Mutating a minibinder against a TIGR02301 family protein

The target is a TIGR02301 family protein from Alphaproteobacteria.

Target sequence: MRVHTAAMAVGCLLMAAPAAHAQDAKPYDEQLMRLSEILGAVHYLRELCLANDGQRWRDHMRTLIDAETASAQRKARITRSFNQGYRSYSRTYTTCTPSAQTAIERFMIEAVELTDALVEKAP

Starting binder sequence: MSEKSEFIALIILALAIMDEDLSSFLKAFSKNPDSKEYKEAAKKKIEKLKKRIEKLEKVLKKLEK

This is the structural model for those sequences.
């Protein structure tokens, strides 16, 4: 008797969860959040290395967020990803070392590849 | 309509990233201007940029439909 109840409860939980959580997601959101994180990291690392970018990378993200059709929630996720990239690298790098400069170069390459993939998702 | 605006913004962002990547490459060149390795890297970067620009142009034409 109790074994049947547990099995039905597990089955119901699995059937109830999957479809409802995907409705606001876009198939490219993982790539978009990674790109946002990379631009945050680049924003910090280039500041650290005195590239004199000002707010260039933050302004680029703002342009993308303003063009997004998504809910305030999706805009907030993009903003959080950017800020997480910035903060993660501010904790790791405090001076402009050769490894910080190498990280900038690698991030720029990945960012180019991500934008290539993202623009191909256009309807 | 607003989904098209999102992808136009992504194209503009792609162009901005490519522009900054090129600027960083040129700064590295100034340190080693006669490097054979740098000249080979420049050829590869030019080929990649050409392909990316062609892709962005095709996507933009697609969005105009």

All structures and effects described here are computed predictions, judged at the binding interface, rather than measurements.

Step 1. The starting design is the baseline, and K27 in its first helix has no steady contact with the target. What does K27->E do?

Prediction: The charge reversal is predicted to be harmless, but brings no advantage and is not kept. E27 also makes no steady contact, which probably explains why its charge matters so little.

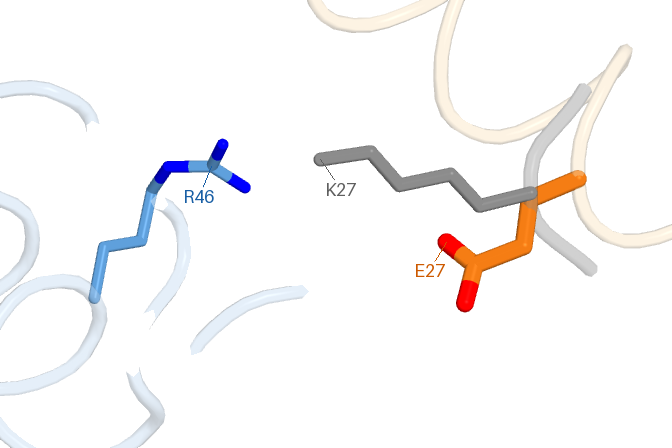
K27->E near target R46, with the old side chain in gray, the new one in orange and target residues in blue. Throughout, dashed lines are the polar contacts of just the one model drawn; the text goes by what most predictions agree on, which may be fewer bonds.

Step 2. In the binder's second helix, L56 rests against target V119. How does L56->K fare?

Prediction: It is predicted to impair binding and is dropped. The variant cannot be placed reliably on the target. A charged lysine is presumably a poor partner for the nonpolar valine.

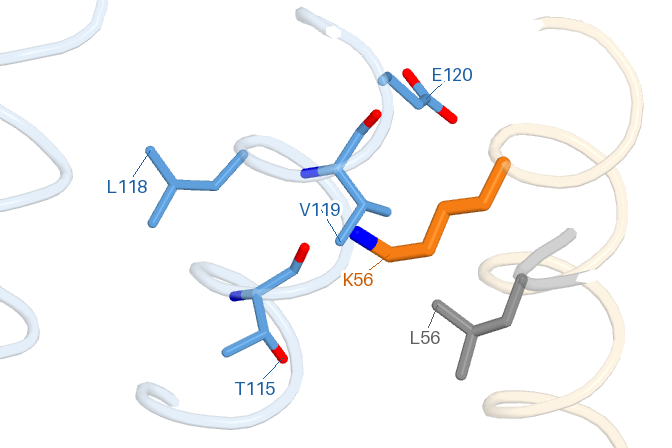
L56->K, overlaid on the earlier pose, with target T115, L118, V119 and E120.

Step 3. Binder A14 lies against target T115, while binder K55 forms a salt bridge with target E120. What follows from A14->T/K55->I?

Prediction: The calculation disfavors the pair and yields no dependable pose, so the baseline stands. Threonine may crowd T115, and isoleucine cannot form the salt bridge, but either mutation could be responsible.

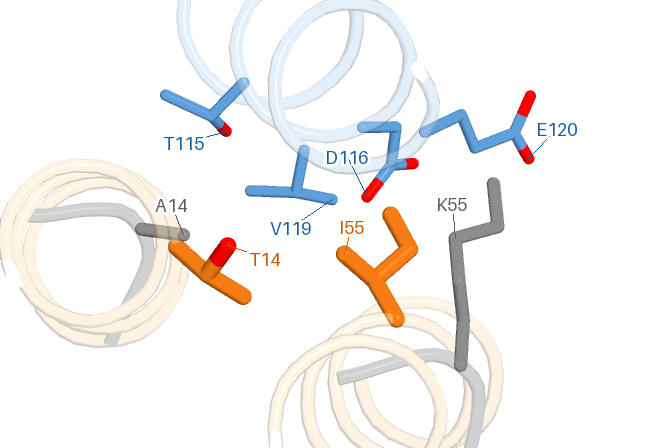
A14->T/K55->I, overlaid on the earlier pose, with target T115, D116, V119 and E120.

Step 4. In the binder's first helix, L10 touches target L64 and L118. Binder E20 touches target W57 and M108 and forms salt bridges with R46 and R56, close to the acidic D53. What about L10->F/E20->Q?

Prediction: The pair is predicted to improve binding and becomes the baseline. F10 keeps both leucine contacts and reaches target Y28 and L32. Q20 trades the salt bridges for a hydrogen bond to R56, staying against W57 and M108. Fuller hydrophobic packing, less repulsion from D53, or both could account for the gain.

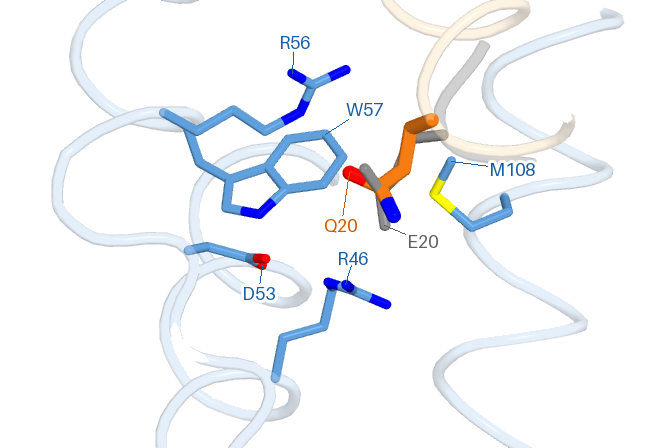
E20->Q with target R46, D53, R56, W57 and M108.

Step 5. Binder L13 contacts target H60 and L64, and the backbone of binder A16 hydrogen-bonds to target R56. What is the effect of L13->A/A16->L?

Prediction: The pair is expected to reduce affinity sharply and is set aside. No trustworthy pose emerges. Alanine may leave a cavity at 13, or leucine may be too bulky at 16.

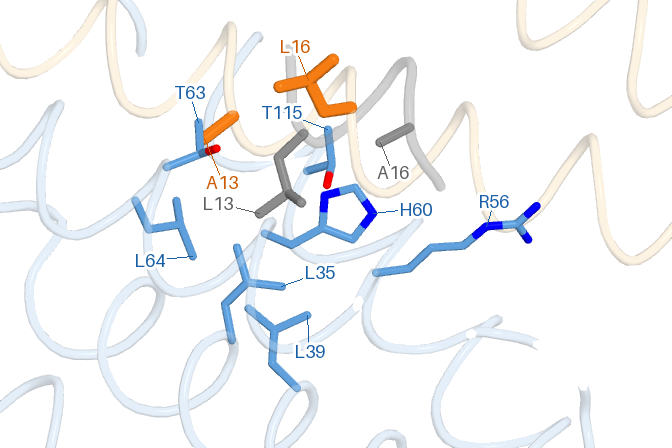
L13->A/A16->L with target residues including R56, H60 and L64.

Step 6. Near the end of the binder's second helix, L63 only grazes target A122. Does L63->K matter?

Prediction: The calculation is about indifferent, and the baseline stays. K63 hydrogen-bonds to the backbone of A122 and touches P123, while binder F7 loses contact with target Y28, K121 and P123. Gains and losses may cancel.

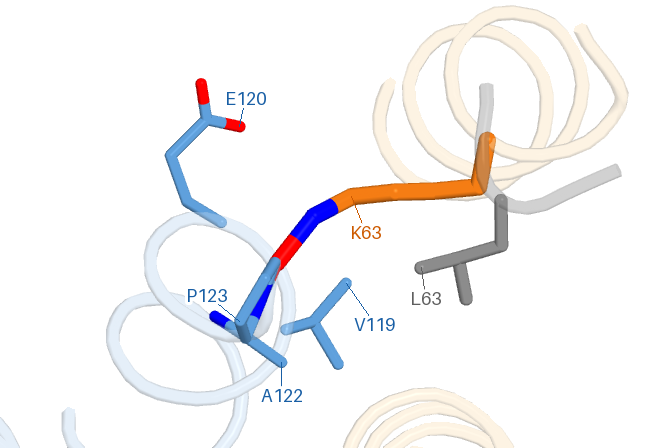
L63->K with target V119, E120, A122 and P123.

Step 7. Binder I12, in the first helix, just brushes target T63. What happens with I12->S?

Prediction: It is predicted to be very harmful, leaving the pose uncertain, and is discarded. So light a contact does not explain this. Isoleucine may help support the binder's own fold.

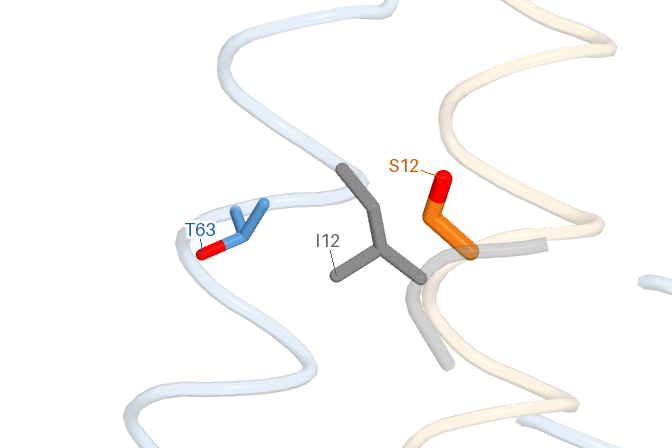
I12->S with target T63.

Step 8. Binder F7 sits against target Y28 and the chain's last residues, K121, A122 and P123. How is F7->R judged?

Prediction: The calculation strongly disfavors it, so F7 remains. R7 touches only A122. A flexible, charged side chain seems unable to bridge Y28 and the target's tail as the ring does.

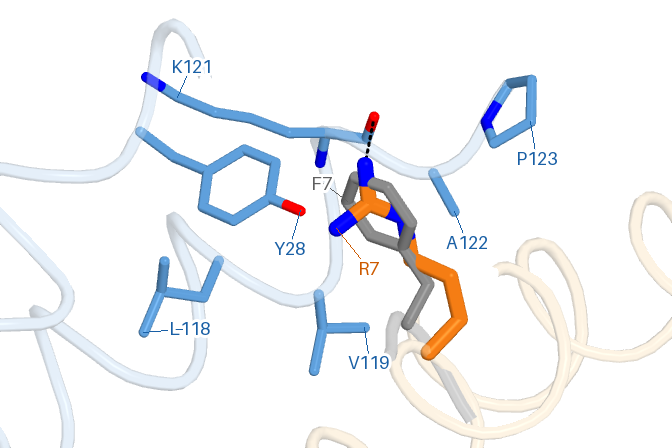
F7->R with target residues including Y28, K121, A122 and P123.

Step 9. Binder S2 skims target A67 and T69, and F7 again spans Y28 and the tail. What comes of S2->K/F7->N?

Prediction: Together they are predicted to impair binding and are not adopted. K2 leans on T69. N7 touches A122 and hydrogen-bonds to the backbone of P123, but loses Y28 and K121. The missing ring is a plausible cause, though K2 may contribute.

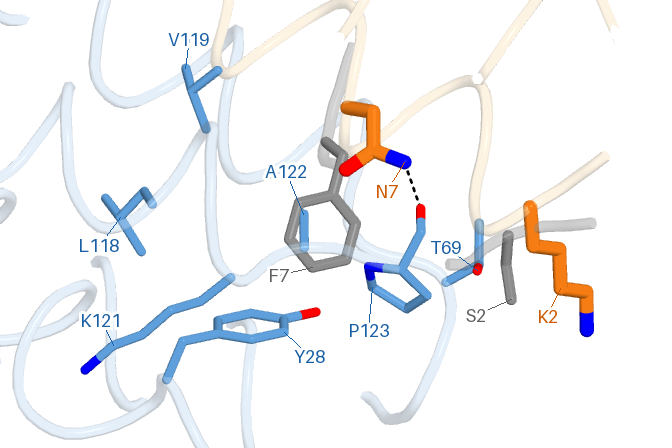
S2->K/F7->N with target residues including Y28, T69, A122 and P123.

Step 10. V59, in the binder's second helix, meets target V119. What does V59->A change?

Prediction: It is expected to leave affinity about the same and is not carried forward. Alanine still reaches V119, so a small nonpolar group appears sufficient.

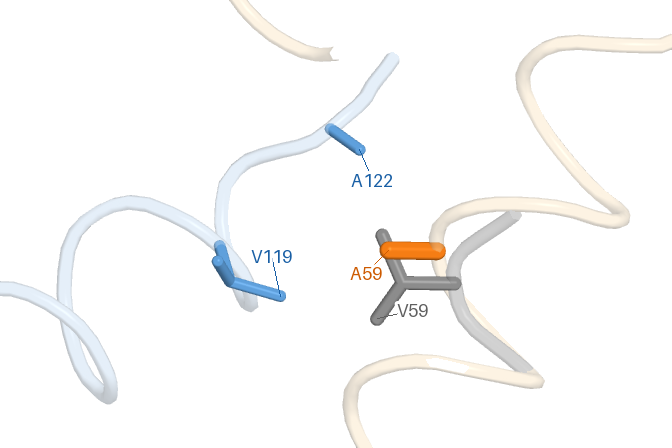
V59->A with target V119 and A122.

Step 11. What if the binder's ring against target Y28 and K121 to P123 is exchanged through F7->L?

Prediction: This is predicted to be harmful, and the baseline holds. Of those partners, L7 retains only A122. Being hydrophobic is apparently not enough without the ring's size and flat shape.

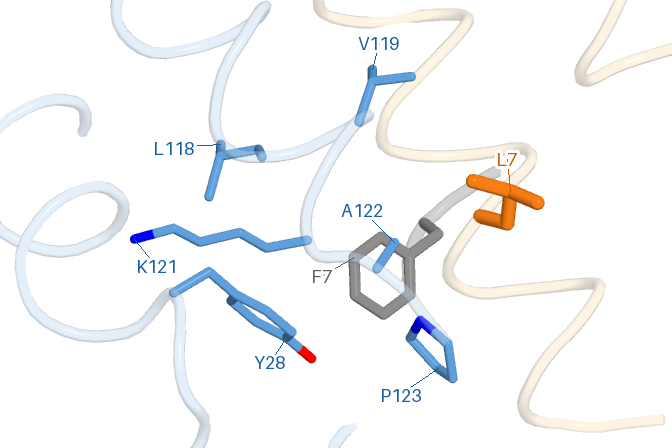
F7->L with target residues including Y28, K121, A122 and P123.

Step 12. Binder D19, in the first helix, has no lasting target contact. How does D19->N turn out?

Prediction: It is expected to reduce affinity greatly and is rejected. The variant has no reliable pose, and direct contacts offer no explanation. Aspartate might matter through longer-range attraction to target R56 or through the binder's fold.

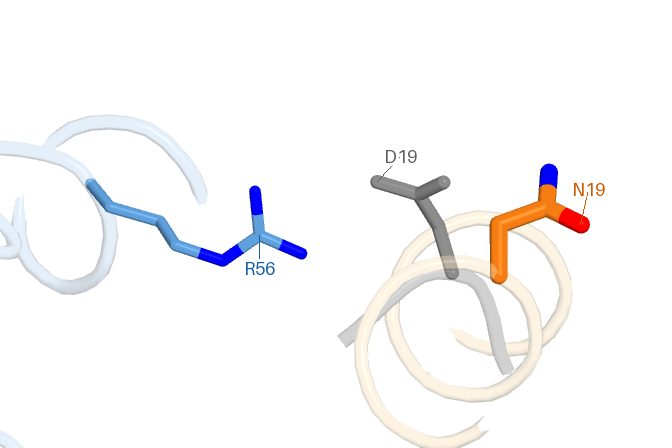
D19->N, overlaid on the earlier pose, with target R56.

Step 13. Binder L56 still rests on target V119. What does L56->Y bring?

Prediction: It is predicted to be helpful and joins the baseline. Y56 keeps V119 and also lies against target D116, hydrogen-bonding to it. Tyrosine likely suits this mixed patch because it offers a ring for the valine and a hydroxyl for the aspartate, whereas lysine lacks a broad nonpolar face.

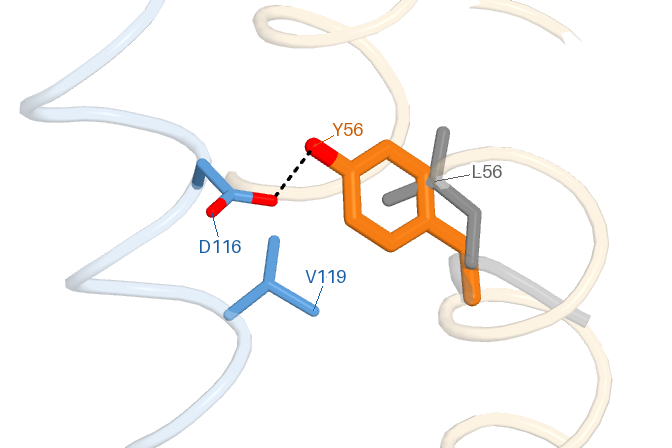
L56->Y with target D116 and V119.

Step 14. With Y56 in place, binder F7 still contacts target Y28 and K121 to P123. How does F7->R fare here?

Prediction: It is again predicted to impair binding severely and is dropped. R7 hydrogen-bonds to the backbone of A122 and P123, but these bonds seem a poor substitute for the ring's packing.

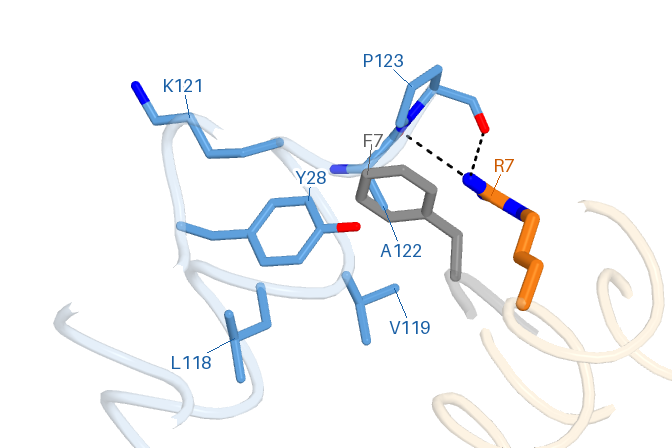
F7->R with target residues including Y28, A122 and P123.

Step 15. In the binder's first helix, I17 touches target A111 and V112, and D21 makes only faint contact with target M108. What is the result of I17->V/D21->L?

Prediction: The pair is heavily disfavored by the calculation, leaving the baseline unchanged. V17 touches M108 and V112, and L21 settles on M108. Farther away, binder E6 loses its salt bridge with target R74, and binder F7 loses target Y28. The helix may have shifted, but this step cannot show which mutation is responsible.

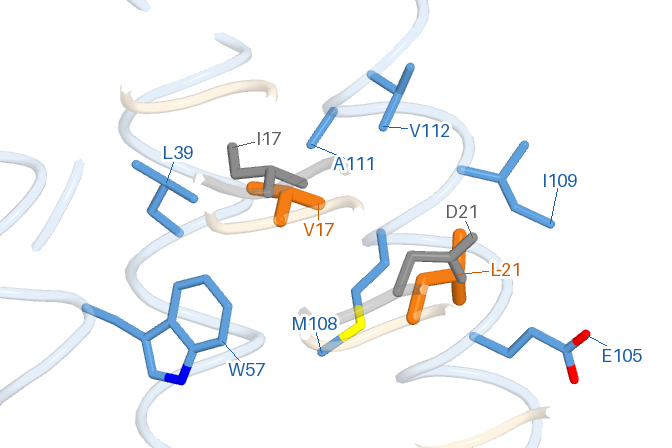
I17->V/D21->L with target residues including M108, A111 and V112.

Step 16. Binder F10 now contacts target Y28, L32, L64, L118 and V119. What does the reversion F10->L do?

Prediction: A large drop in affinity is expected, so F10 stays. Leucine reaches only L64 and L118, apparently underfilling the pocket. This suggests that phenylalanine contributed to the gain in step 4.

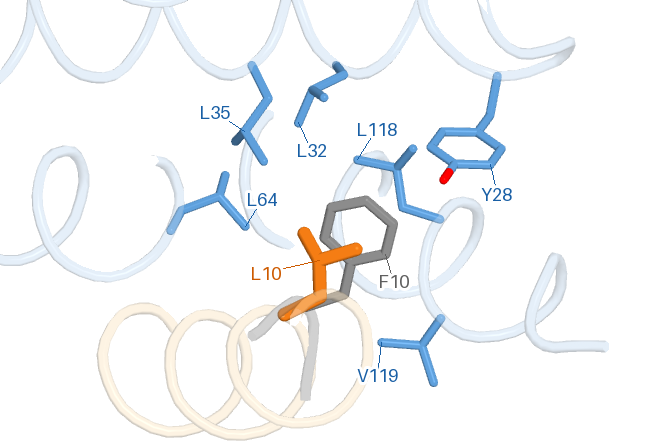
F10->L with target Y28, L32, L35, L64, L118 and V119.

Step 17. Binder F7 lies against target Y28 and the tail, and binder L13 against target H60, T63 and L64. What about F7->L/L13->M?

Prediction: The combination is predicted to be very harmful and is not kept. M13 holds the old contacts and adds target L39, but L7 touches only L118, and binder F10 loses Y28 and L64. F7->L was already disfavored on an earlier baseline, so methionine's share is unclear.

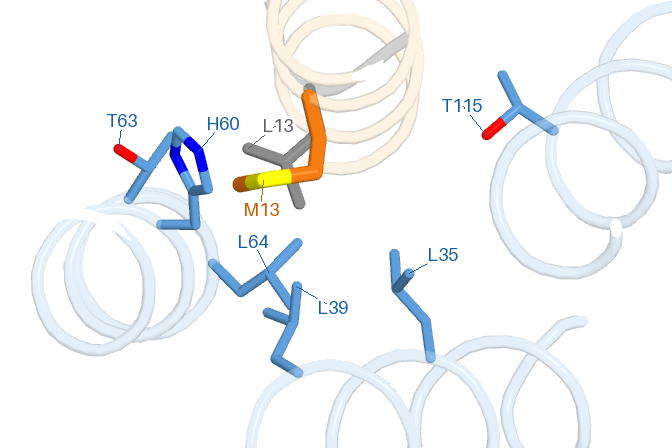
L13->M with target residues including L39, H60, T63 and L64.

Step 18. Binder I17 rests on target A111 and V112. What does I17->V do alone?

Prediction: It is predicted to improve binding and becomes the baseline. V17 keeps both contacts and adds target M108 and T115, perhaps because the shorter side chain lets the helix sit closer. The loss in step 15 therefore points to D21->L, alone or in combination with valine.

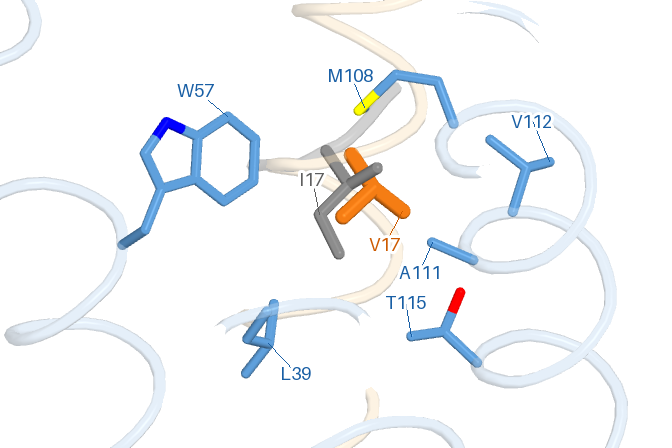
I17->V with target residues including M108, A111, V112 and T115.

The best design carries L10->F/I17->V/E20->Q/L56->Y. It has a confidently modelled interface and is predicted to bind far better than the starting design.

Final binder sequence: MSEKSEFIAFIILALAVMDQDLSSFLKAFSKNPDSKEYKEAAKKKIEKLKKRIEKYEKVLKKLEK

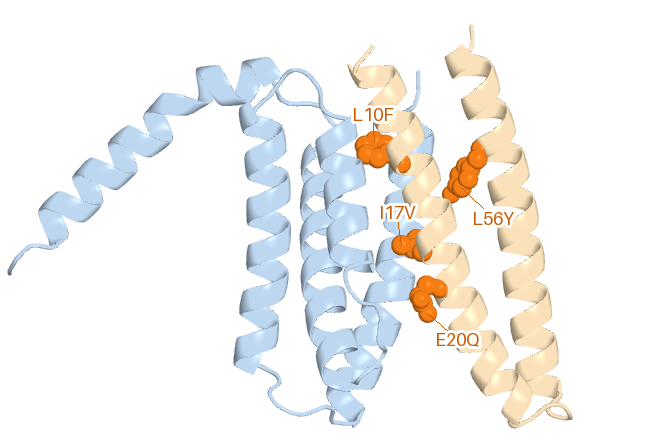
The whole final complex, with the target in pale blue, the binder in pale orange and side chains that differ from the start as orange spheres.

What does this target want from a binder? The predictions favor a first helix with closely fitted nonpolar side chains: phenylalanine at 7 between target Y28 and the tail, phenylalanine at 10 in the leucine-rich pocket, and a compact valine at 17 against target M108, A111, V112 and T115. The favored design also retains L13 and A14 and uses a neutral Q20 beside target R56, though none of these was tested alone.

On the second helix, the calculation favors tyrosine at 56, spanning target D116 and V119, while binder R52 and K55 form salt bridges with the acidic patch of target D116 and E120. Binder positions 27, 59 and 63 tolerate the substitutions tried.

The predictions argue against giving up either phenylalanine, placing lysine at 56, or adding leucine at 21 alongside V17. They also favor leaving binder I12 and D19 alone, although their direct contacts do little to explain why.